# Nanobody design against a Streptomyces oxidoreductase

The target is a TIGR03618 family F420-dependent PPOX class oxidoreductase from an unclassified Streptomyces.

Target sequence: MSRRATPGLSAVARSFLTGPRTATLATLRPDDTPHVTPVRFAFDAATGLVRVTTQAGARKARNVAAGGPAARIALCQADGIRWVTLEGRATVTHDPAHLAEAVRRYTERYRTPPHDPPDLVVIEIAVDRALSLNL

Starting nanobody, numbered sequentially along the chain: QVQLQESGGGLVQPGGSLRLSCAASGSTSSIDDMGWYRQVPGKERELVATIFSDGDTIFADSARGRFTISRGNAKNTVYLQMNNLKPEDTAVYYCWSATIRGRYTQTWGQGTQVTVSS

This is the structural model for those sequences.
């Protein structure tokens, strides 16, 4: 698999994204109002994917599913005045191979398995835009 | 559906070794990942080591270089070899497994005490 850089991210910004910090995820409800909650995530710089595990019934998962292939969402990790926002199109899947990868990366980042609701899914964000400050 | 049974805990002197074993029963063909976590009273469970379905492993920093993790031939047993044990390794050690096919589920064992003291 060939390695490629995520657009708009410096080496410092990538290093900032490797710690076990939480982030804020923004999705749109069907009525175009924002939904914003803290999440745990893992960023794969080699593929440009962000993975967020959640339950299928969660608002964020339903928002992504309702938006279809055009759904755009944003994730922001901040530490004081330093922050990175990752934006892209997202999908929701329960495919076992995708779940296995999400669980592995979650465990590597947070040193614990994710919470195991009976309907665990993964939101996958294909990052195509990045914003950062003080990094 | 999956049940986990730990064995091999006990009292050991500093510098000693223990081998923990965990046997899964029930729907064991569906198990993808297995591992070990530990808990000191008053603290949260923390990772010791995980072995994934493809054989890759991760370790807590405190365990790296001293502990090894392996699976048995049938892949329904996981072992933790703990060498050069220290008093700070004293904890209840829990076996953990995950099934990802179909529904993601986790199973925890009842725990086995490891005590490292002179």
């Amino acid at each position: 698999m060939s390695r490629r850089a995520t657009p708009g991210l410096s080496a410092v910004a990538r290093s900032f994204l490797t710690g076990p910090r939480t982030a804020t995820l923004a999705t749109l409800r069907p009525d175009d109002t924002p939904h914003v909650t803290p999440v745990r995530f893992a960023f794969d710089a080699a593929t440009g994917l962000v993975r967020v595990t959640t339950q299928a019934g969660a608002r964020k998962a339903r928002n992504v599913a309702a938006g279809g292939p055009a759904a755009r969402i944003a994730l922001c990790q901040a530490d004081g005045i330093r922050w990175v926002t990752l934006e892209g199109r997202a999908t929701v899947t329960h495919d076992p191979a995708h779940l296995a990868e999400a669980v592995r990366r979650y465990t590597e980042r947070y040193r614990t398995p994710p919470h195991d609701p009976p309907d665990l899914v993964v939101i996958e964000i294909a990052v195509d835009r990045a914003l950062s400050l003080n990094l | 559906q999956v049940q986990l049974q730990e064995s091999g805990g006990g009292l050991v002197q500093p510098g000693g070794s223990l081998r923990l074993s965990c046997a899964a029963s029930g729907s064991t063909s569906s198990i993808d990942d297995m591992g070990w976590y530990r808990q000191v009273p008053g603290k949260e469970r923390e990772l010791v080591a995980t072995i994934f379905s493809d054989g890759d492993t991760i370790f807590a920093d405190s365990a790296r270089g001293r502990f090894t993790i392996s699976r048995g031939n049938a892949k329904n047993t996981v072992y933790l070899q703990m060498n050069n044990l220290k008093p700070e390794d004293t904890a209840v050690y829990y076996c953990w497994s995950a099934t990802i096919r179909g529904r993601y589920t986790q199973t925890w064992g009842q725990g086995t005490q490891v005590t490292v003291s002179s």

All structures and effects on binding are computed estimates, untested by experiment.

## Round 1: Asp56→Gly + Gly102→Gln + Arg103→Lys

The binder's Asp56 (CDR2) forms a salt bridge with target Arg104. In CDR3, Gly102 grazes target Pro96 and Arg103 rests against target Pro118. Are these mutations predicted to help or harm binding?

Result: Neither, really, so the starting design remains the current lead. Gly56 and Gln102 make no lasting contact, and Lys103 only brushes Pro118. The lost salt bridge may be dispensable.

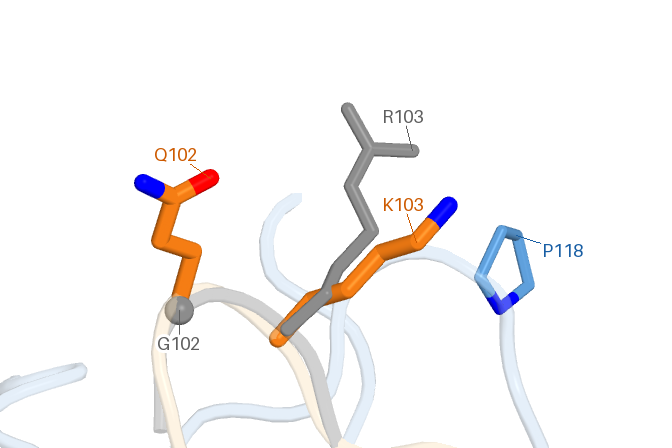
Arg103→Lys and Gly102→Gln near target Pro118, with old side chains gray, new ones orange and target residues blue. Each close-up shows one of several predicted models, with close polar atoms joined by dashes; a bond that most other predictions lack is treated as absent in the text.

## Round 2: Arg103→Phe

The binder's Arg103 lies against Pro118 in a target loop. Should we expect phenylalanine to boost binding?

Result: No, expect a decline; the lead stands. Phe103 still meets Pro118, so contacts do not explain the drop. A flexible, positive side chain may suit this spot better.

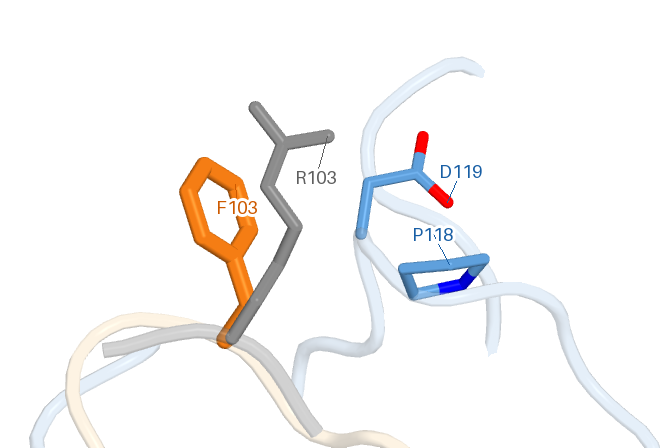
Arg103→Phe beside target Pro118 and Asp119.

## Round 3: Asp33→Met + Arg101→Ser + Thr105→Arg

The binder's Asp33 (CDR1) has no stable partner, while CDR3's Arg101 and Thr105 skim target Pro96 and Asp116, respectively. Do these mutations leave predicted binding intact?

Result: Yes, and they improve it, making this the current lead. Met33 settles against target Ala100 and Val103, Ser101 still skims Pro96, and Arg105 has no lasting contact. Covering a nonpolar helix patch with methionine plausibly helps, though no mutation is tested alone.

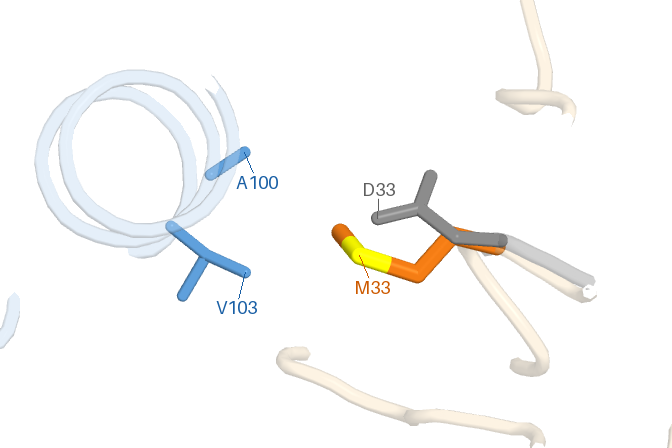
Asp33→Met with target Ala100 and Val103.

## Round 4: Asp56→Glu + Ile58→Gly + Tyr104→Phe

In CDR2, Asp56 pairs with target Arg104, and Ile58 touches target Arg104, Thr107 and Glu108. CDR3's Tyr104 contacts target Val103 and Leu120. Does this variant enhance modeled binding?

Result: No, it reduces it sharply, and the lead is kept. No reliable complex emerges. Losing Ile58's side chain or Tyr104's hydroxyl could each be costly.

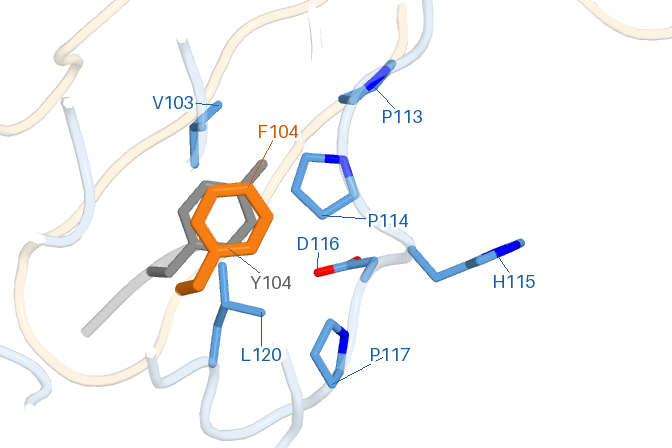
Tyr104→Phe, overlaid on the earlier pose, with target Val103, Pro113 through Pro117, and Leu120.

## Round 5: Ile100→Arg + Gln106→Arg

In CDR3, Ile100 nestles against target Pro96, Leu99 and Ala100. Gln106 hydrogen-bonds to the backbone of target Pro114 and touches Asp116. Are two arginines predicted to help or harm binding?

Result: They harm it greatly, so neither is kept. The binder's placement becomes uncertain. Charge probably suits Ile100's nonpolar patch poorly, and arginine may not reproduce glutamine's hydrogen bond.

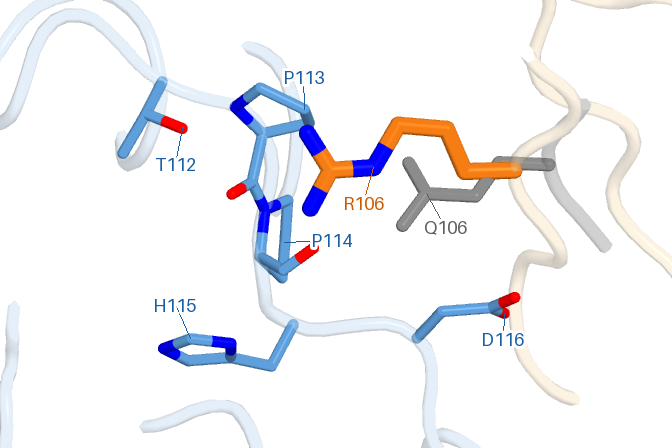
Gln106→Arg, overlaid on the earlier pose, with target Thr112 through Asp116.

## Round 6: Phe52→Glu

The binder's Phe52 (CDR2) leans on target Arg104. Should we expect glutamate to boost binding?

Result: Yes, a boost is likely, and this becomes the current lead. Glu52 forms a salt bridge with Arg104, while Asp56 loses its own and Ile58 leaves target Thr107. The binder's Tyr104 gains contact with target Pro114 and His115, including a hydrogen bond to Pro114's backbone. Pairing opposite charges here seems to seat the binder better.

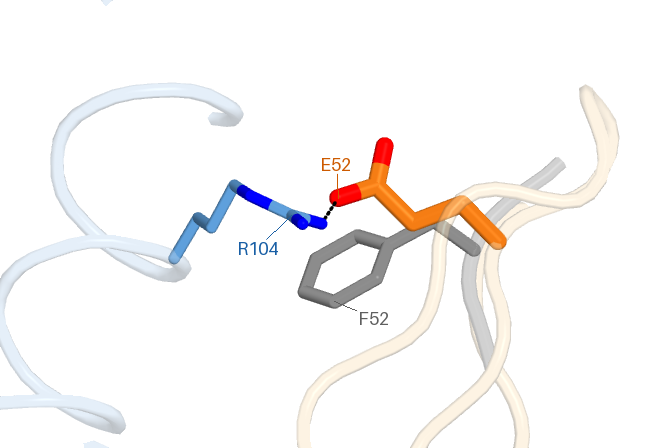
Phe52→Glu beside target Arg104.

## Round 7: Ile58→Lys + Ile100→Met + Tyr104→Trp

The binder's Ile58 touches target Arg104 and Glu108, and Ile100 covers target Pro96, Leu99 and Ala100. Its Tyr104 reaches target Val103, Pro114, His115, Asp116 and Leu120. Do these mutations leave predicted binding intact?

Result: No, they impair it severely; the lead is unchanged. There is no trustworthy structure to inspect. Tryptophan may crowd the tyrosine's site, but either isoleucine mutation could contribute.

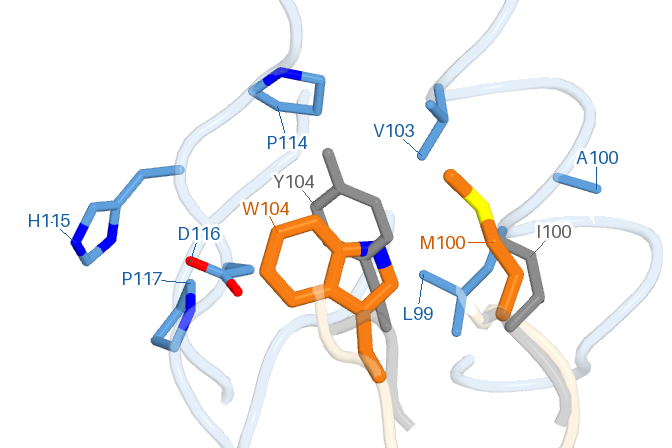
Tyr104→Trp and Ile100→Met, overlaid on the earlier pose, with target Leu99, Ala100, Val103 and Pro114 through Pro117.

## Round 8: Tyr104→Gln

The binder's Tyr104 spans the target's helix, loop and strand, and hydrogen-bonds to Pro114's backbone. Does glutamine enhance modeled binding?

Result: No, it reduces it drastically, so tyrosine stays. This mutation alone leaves the model without a dependable complex. Glutamine can form hydrogen bonds, but probably cannot replace the ring's broad contact.

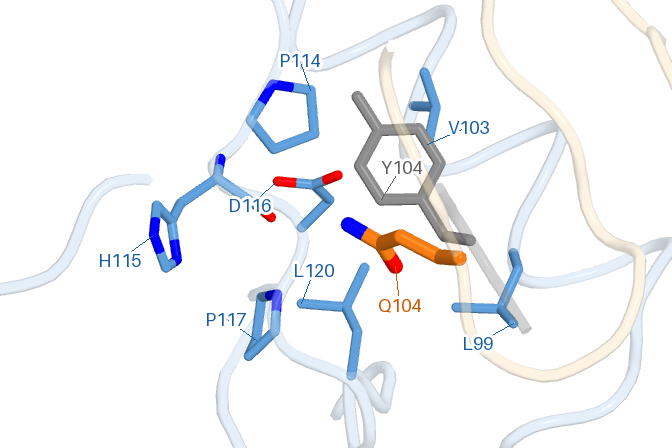
Tyr104→Gln, overlaid on the earlier pose, with target Leu99, Val103, Pro114 through Pro117, and Leu120.

## Round 9: Met33→Trp + Asp56→Phe + Ile58→Val

The binder's Met33 covers target Ala100 and Val103, Asp56 now lacks a stable partner, and Ile58 meets target Arg104 and Glu108. Are these mutations predicted to help or harm binding?

Result: They harm it greatly and are dropped. Trp33 keeps both contacts, Phe56 finds none, and Val58 only grazes Glu108. The binder's Gln106 also loses a hydrogen bond to target Asp116. Valine may be too short, or tryptophan's bulk may shift the binder.

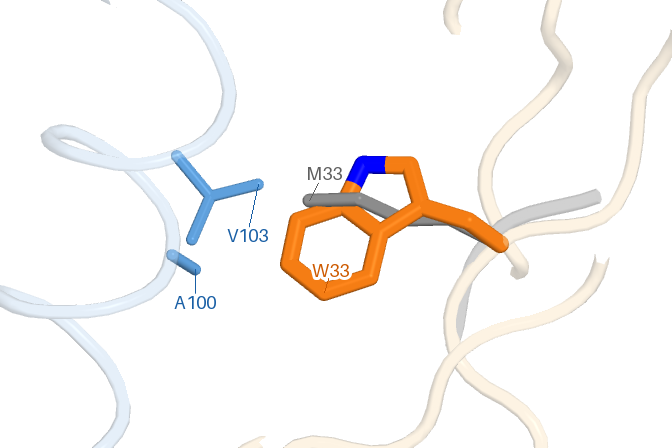
Met33→Trp with target Ala100 and Val103.

## Round 10: Ile100→Glu + Arg103→Lys + Tyr104→Phe

The binder's Ile100 sits on the target's nonpolar helix patch, Arg103 on Pro118, and Tyr104 between Val103 and the Pro114 loop. Should we expect these mutations to boost binding?

Result: No, expect a steep decline; the lead holds. No convincing arrangement is found. Since Lys103 was tolerated in round 1, the likelier causes are charge at position 100 or the missing hydroxyl at 104.

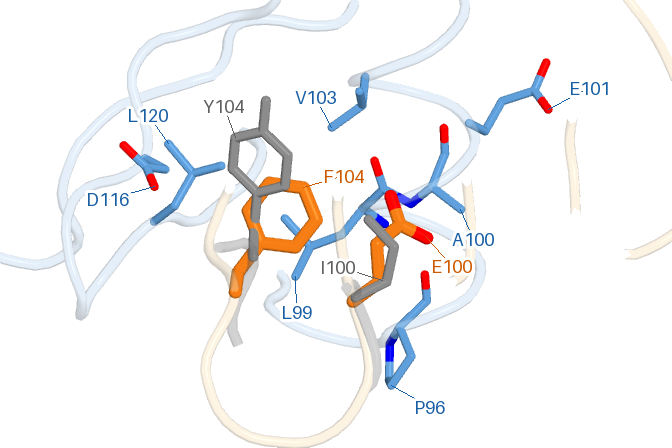
Tyr104→Phe and Ile100→Glu, overlaid on the earlier pose, with target residues including Pro96, Leu99, Ala100, Val103 and Asp116.

## Round 11: Trp96→Met + Arg103→Val

In CDR3, Trp96 lies against target Pro113 and Arg103 against target Pro118. Do these mutations leave predicted binding intact?

Result: No, they impair it severely, and both are discarded. The model cannot place the binder reliably. Aromatic rings stack well on proline, so losing tryptophan may matter, as may shortening and neutralizing position 103.

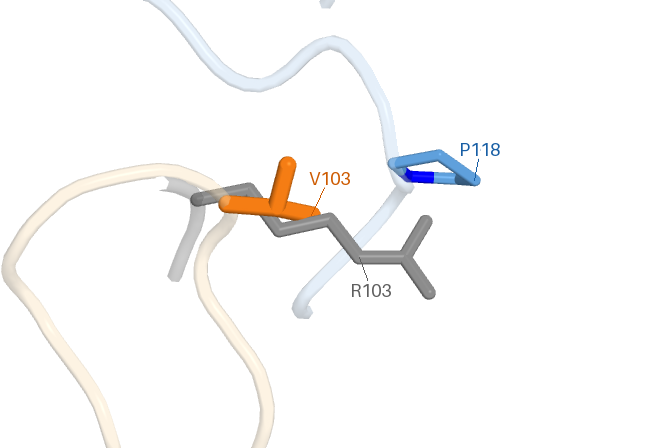
Arg103→Val, overlaid on the earlier pose, near target Pro118.

## Round 12: Met33→Tyr + Asp56→Trp + Gln106→Lys

The binder's Met33 touches target Ala100 and Val103, while Asp56 is unengaged. Its Gln106 contacts target Pro113 and hydrogen-bonds with Pro114 and Asp116. Does this variant enhance modeled binding?

Result: No, it reduces it sharply; the lead stands. The complex is too uncertain to read. Lysine lacks glutamine's ability to both donate and accept side-chain hydrogen bonds, though the two added rings could also be responsible.

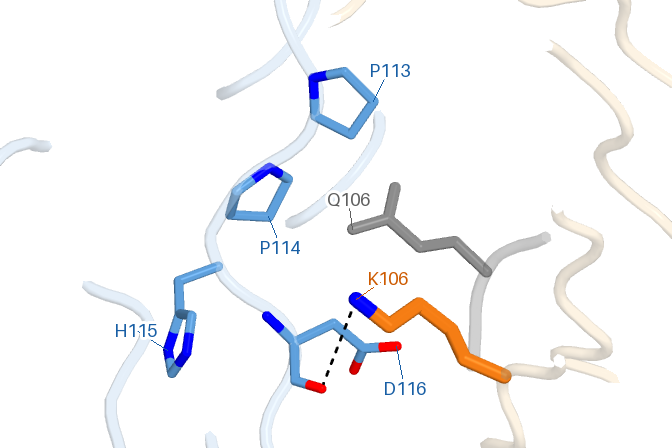
Gln106→Lys with target Pro113 through Asp116.

## Round 13: Glu52→Asp

The binder's Glu52 forms a salt bridge with target Arg104. Is the shorter acid predicted to help or harm binding?

Result: Neither, really, so the lead retains glutamate. Asp52 keeps the salt bridge, suggesting that charge matters more than length here.

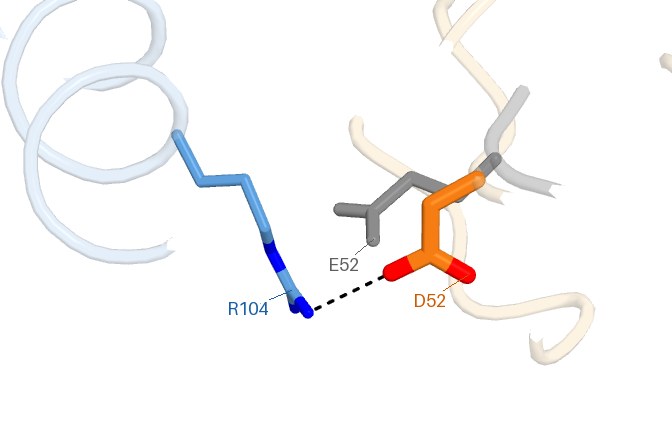
Glu52→Asp beside target Arg104.

## Round 14: Trp96→Ile + Ile100→Phe

The binder's Trp96 rests on target Pro113, and Ile100 on target Pro96, Leu99 and Ala100. Should we expect these mutations to boost binding?

Result: No, expect a large decline; neither is adopted. No credible binding arrangement appears. Both positions stay hydrophobic, so shape probably matters at one or both.

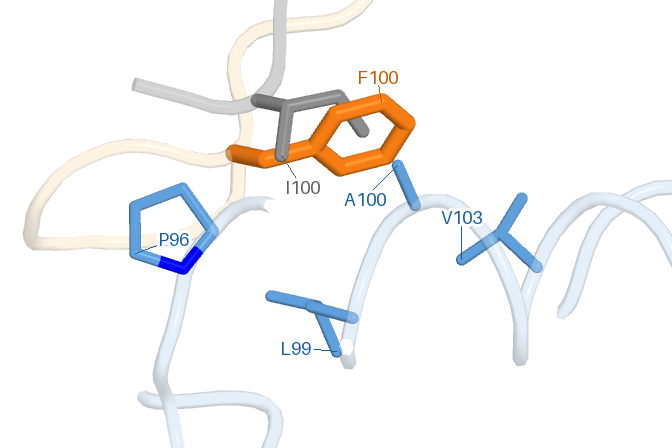
Ile100→Phe with target Pro96, Leu99, Ala100 and Val103.

## Round 15: Ser29→Phe + Gly102→Pro

Neither Ser29 (CDR1) nor Gly102 (CDR3) holds a lasting contact with the target. Do these mutations leave predicted binding intact?

Result: Yes, and they improve it, giving a new lead. Neither new residue engages the target, but the binder's Ser101 now rests against target Pro96. Proline may stiffen CDR3 favorably, though its effect cannot be separated from that of Phe29.

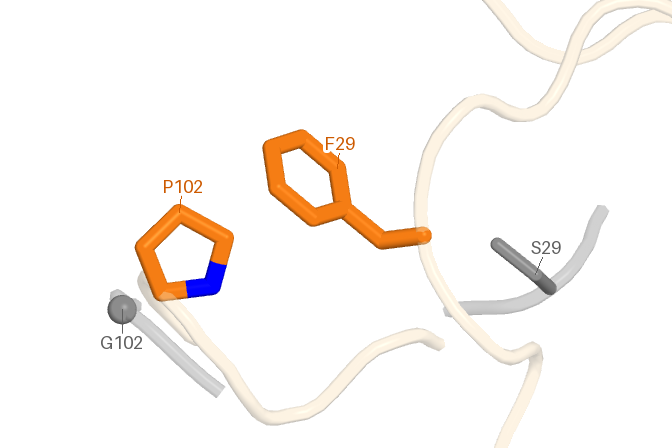
Ser29→Phe and Gly102→Pro, with the old binder overlaid on the new pose and no target residue near enough to draw.

## The final design

The best design carries Ser29→Phe + Asp33→Met + Phe52→Glu + Arg101→Ser + Gly102→Pro + Thr105→Arg. It is predicted to bind far better than the start, with a confidently modeled interface.

Final sequence: QVQLQESGGGLVQPGGSLRLSCAASGSTFSIDMMGWYRQVPGKERELVATIESDGDTIFADSARGRFTISRGNAKNTVYLQMNNLKPEDTAVYYCWSATISPRYRQTWGQGTQVTVSS

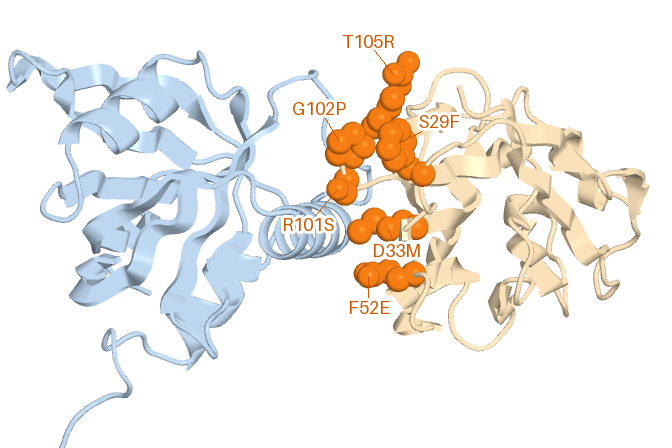
The final complex, with the target pale blue, the binder pale orange and side chains that differ from the start as orange spheres.

## What this target wants

Along the target helix, the predictions favor nonpolar binder side chains of moderate size: Met33 against Ala100 and Val103, Ile100 against Pro96 and Ala100, and Ile58 against Arg104 and Glu108. Target Arg104 favors an acid, glutamate or aspartate, at binder position 52.

Along the target's proline-rich loop, they favor the binder's Tyr104 and Gln106 for hydrogen bonds, its Trp96, Tyr37 and Trp108 rings around target Pro113, and arginine or perhaps lysine at 103. Framework Leu47 adds a backbone hydrogen bond with target Arg111.

The clearest mutations to avoid are Tyr104→Gln and Arg103→Phe, each unfavorable alone. The predictions also discourage large rings at binder position 33 and replacing Ile58, Trp96, Ile100 or Gln106, although that evidence comes only from combined mutations.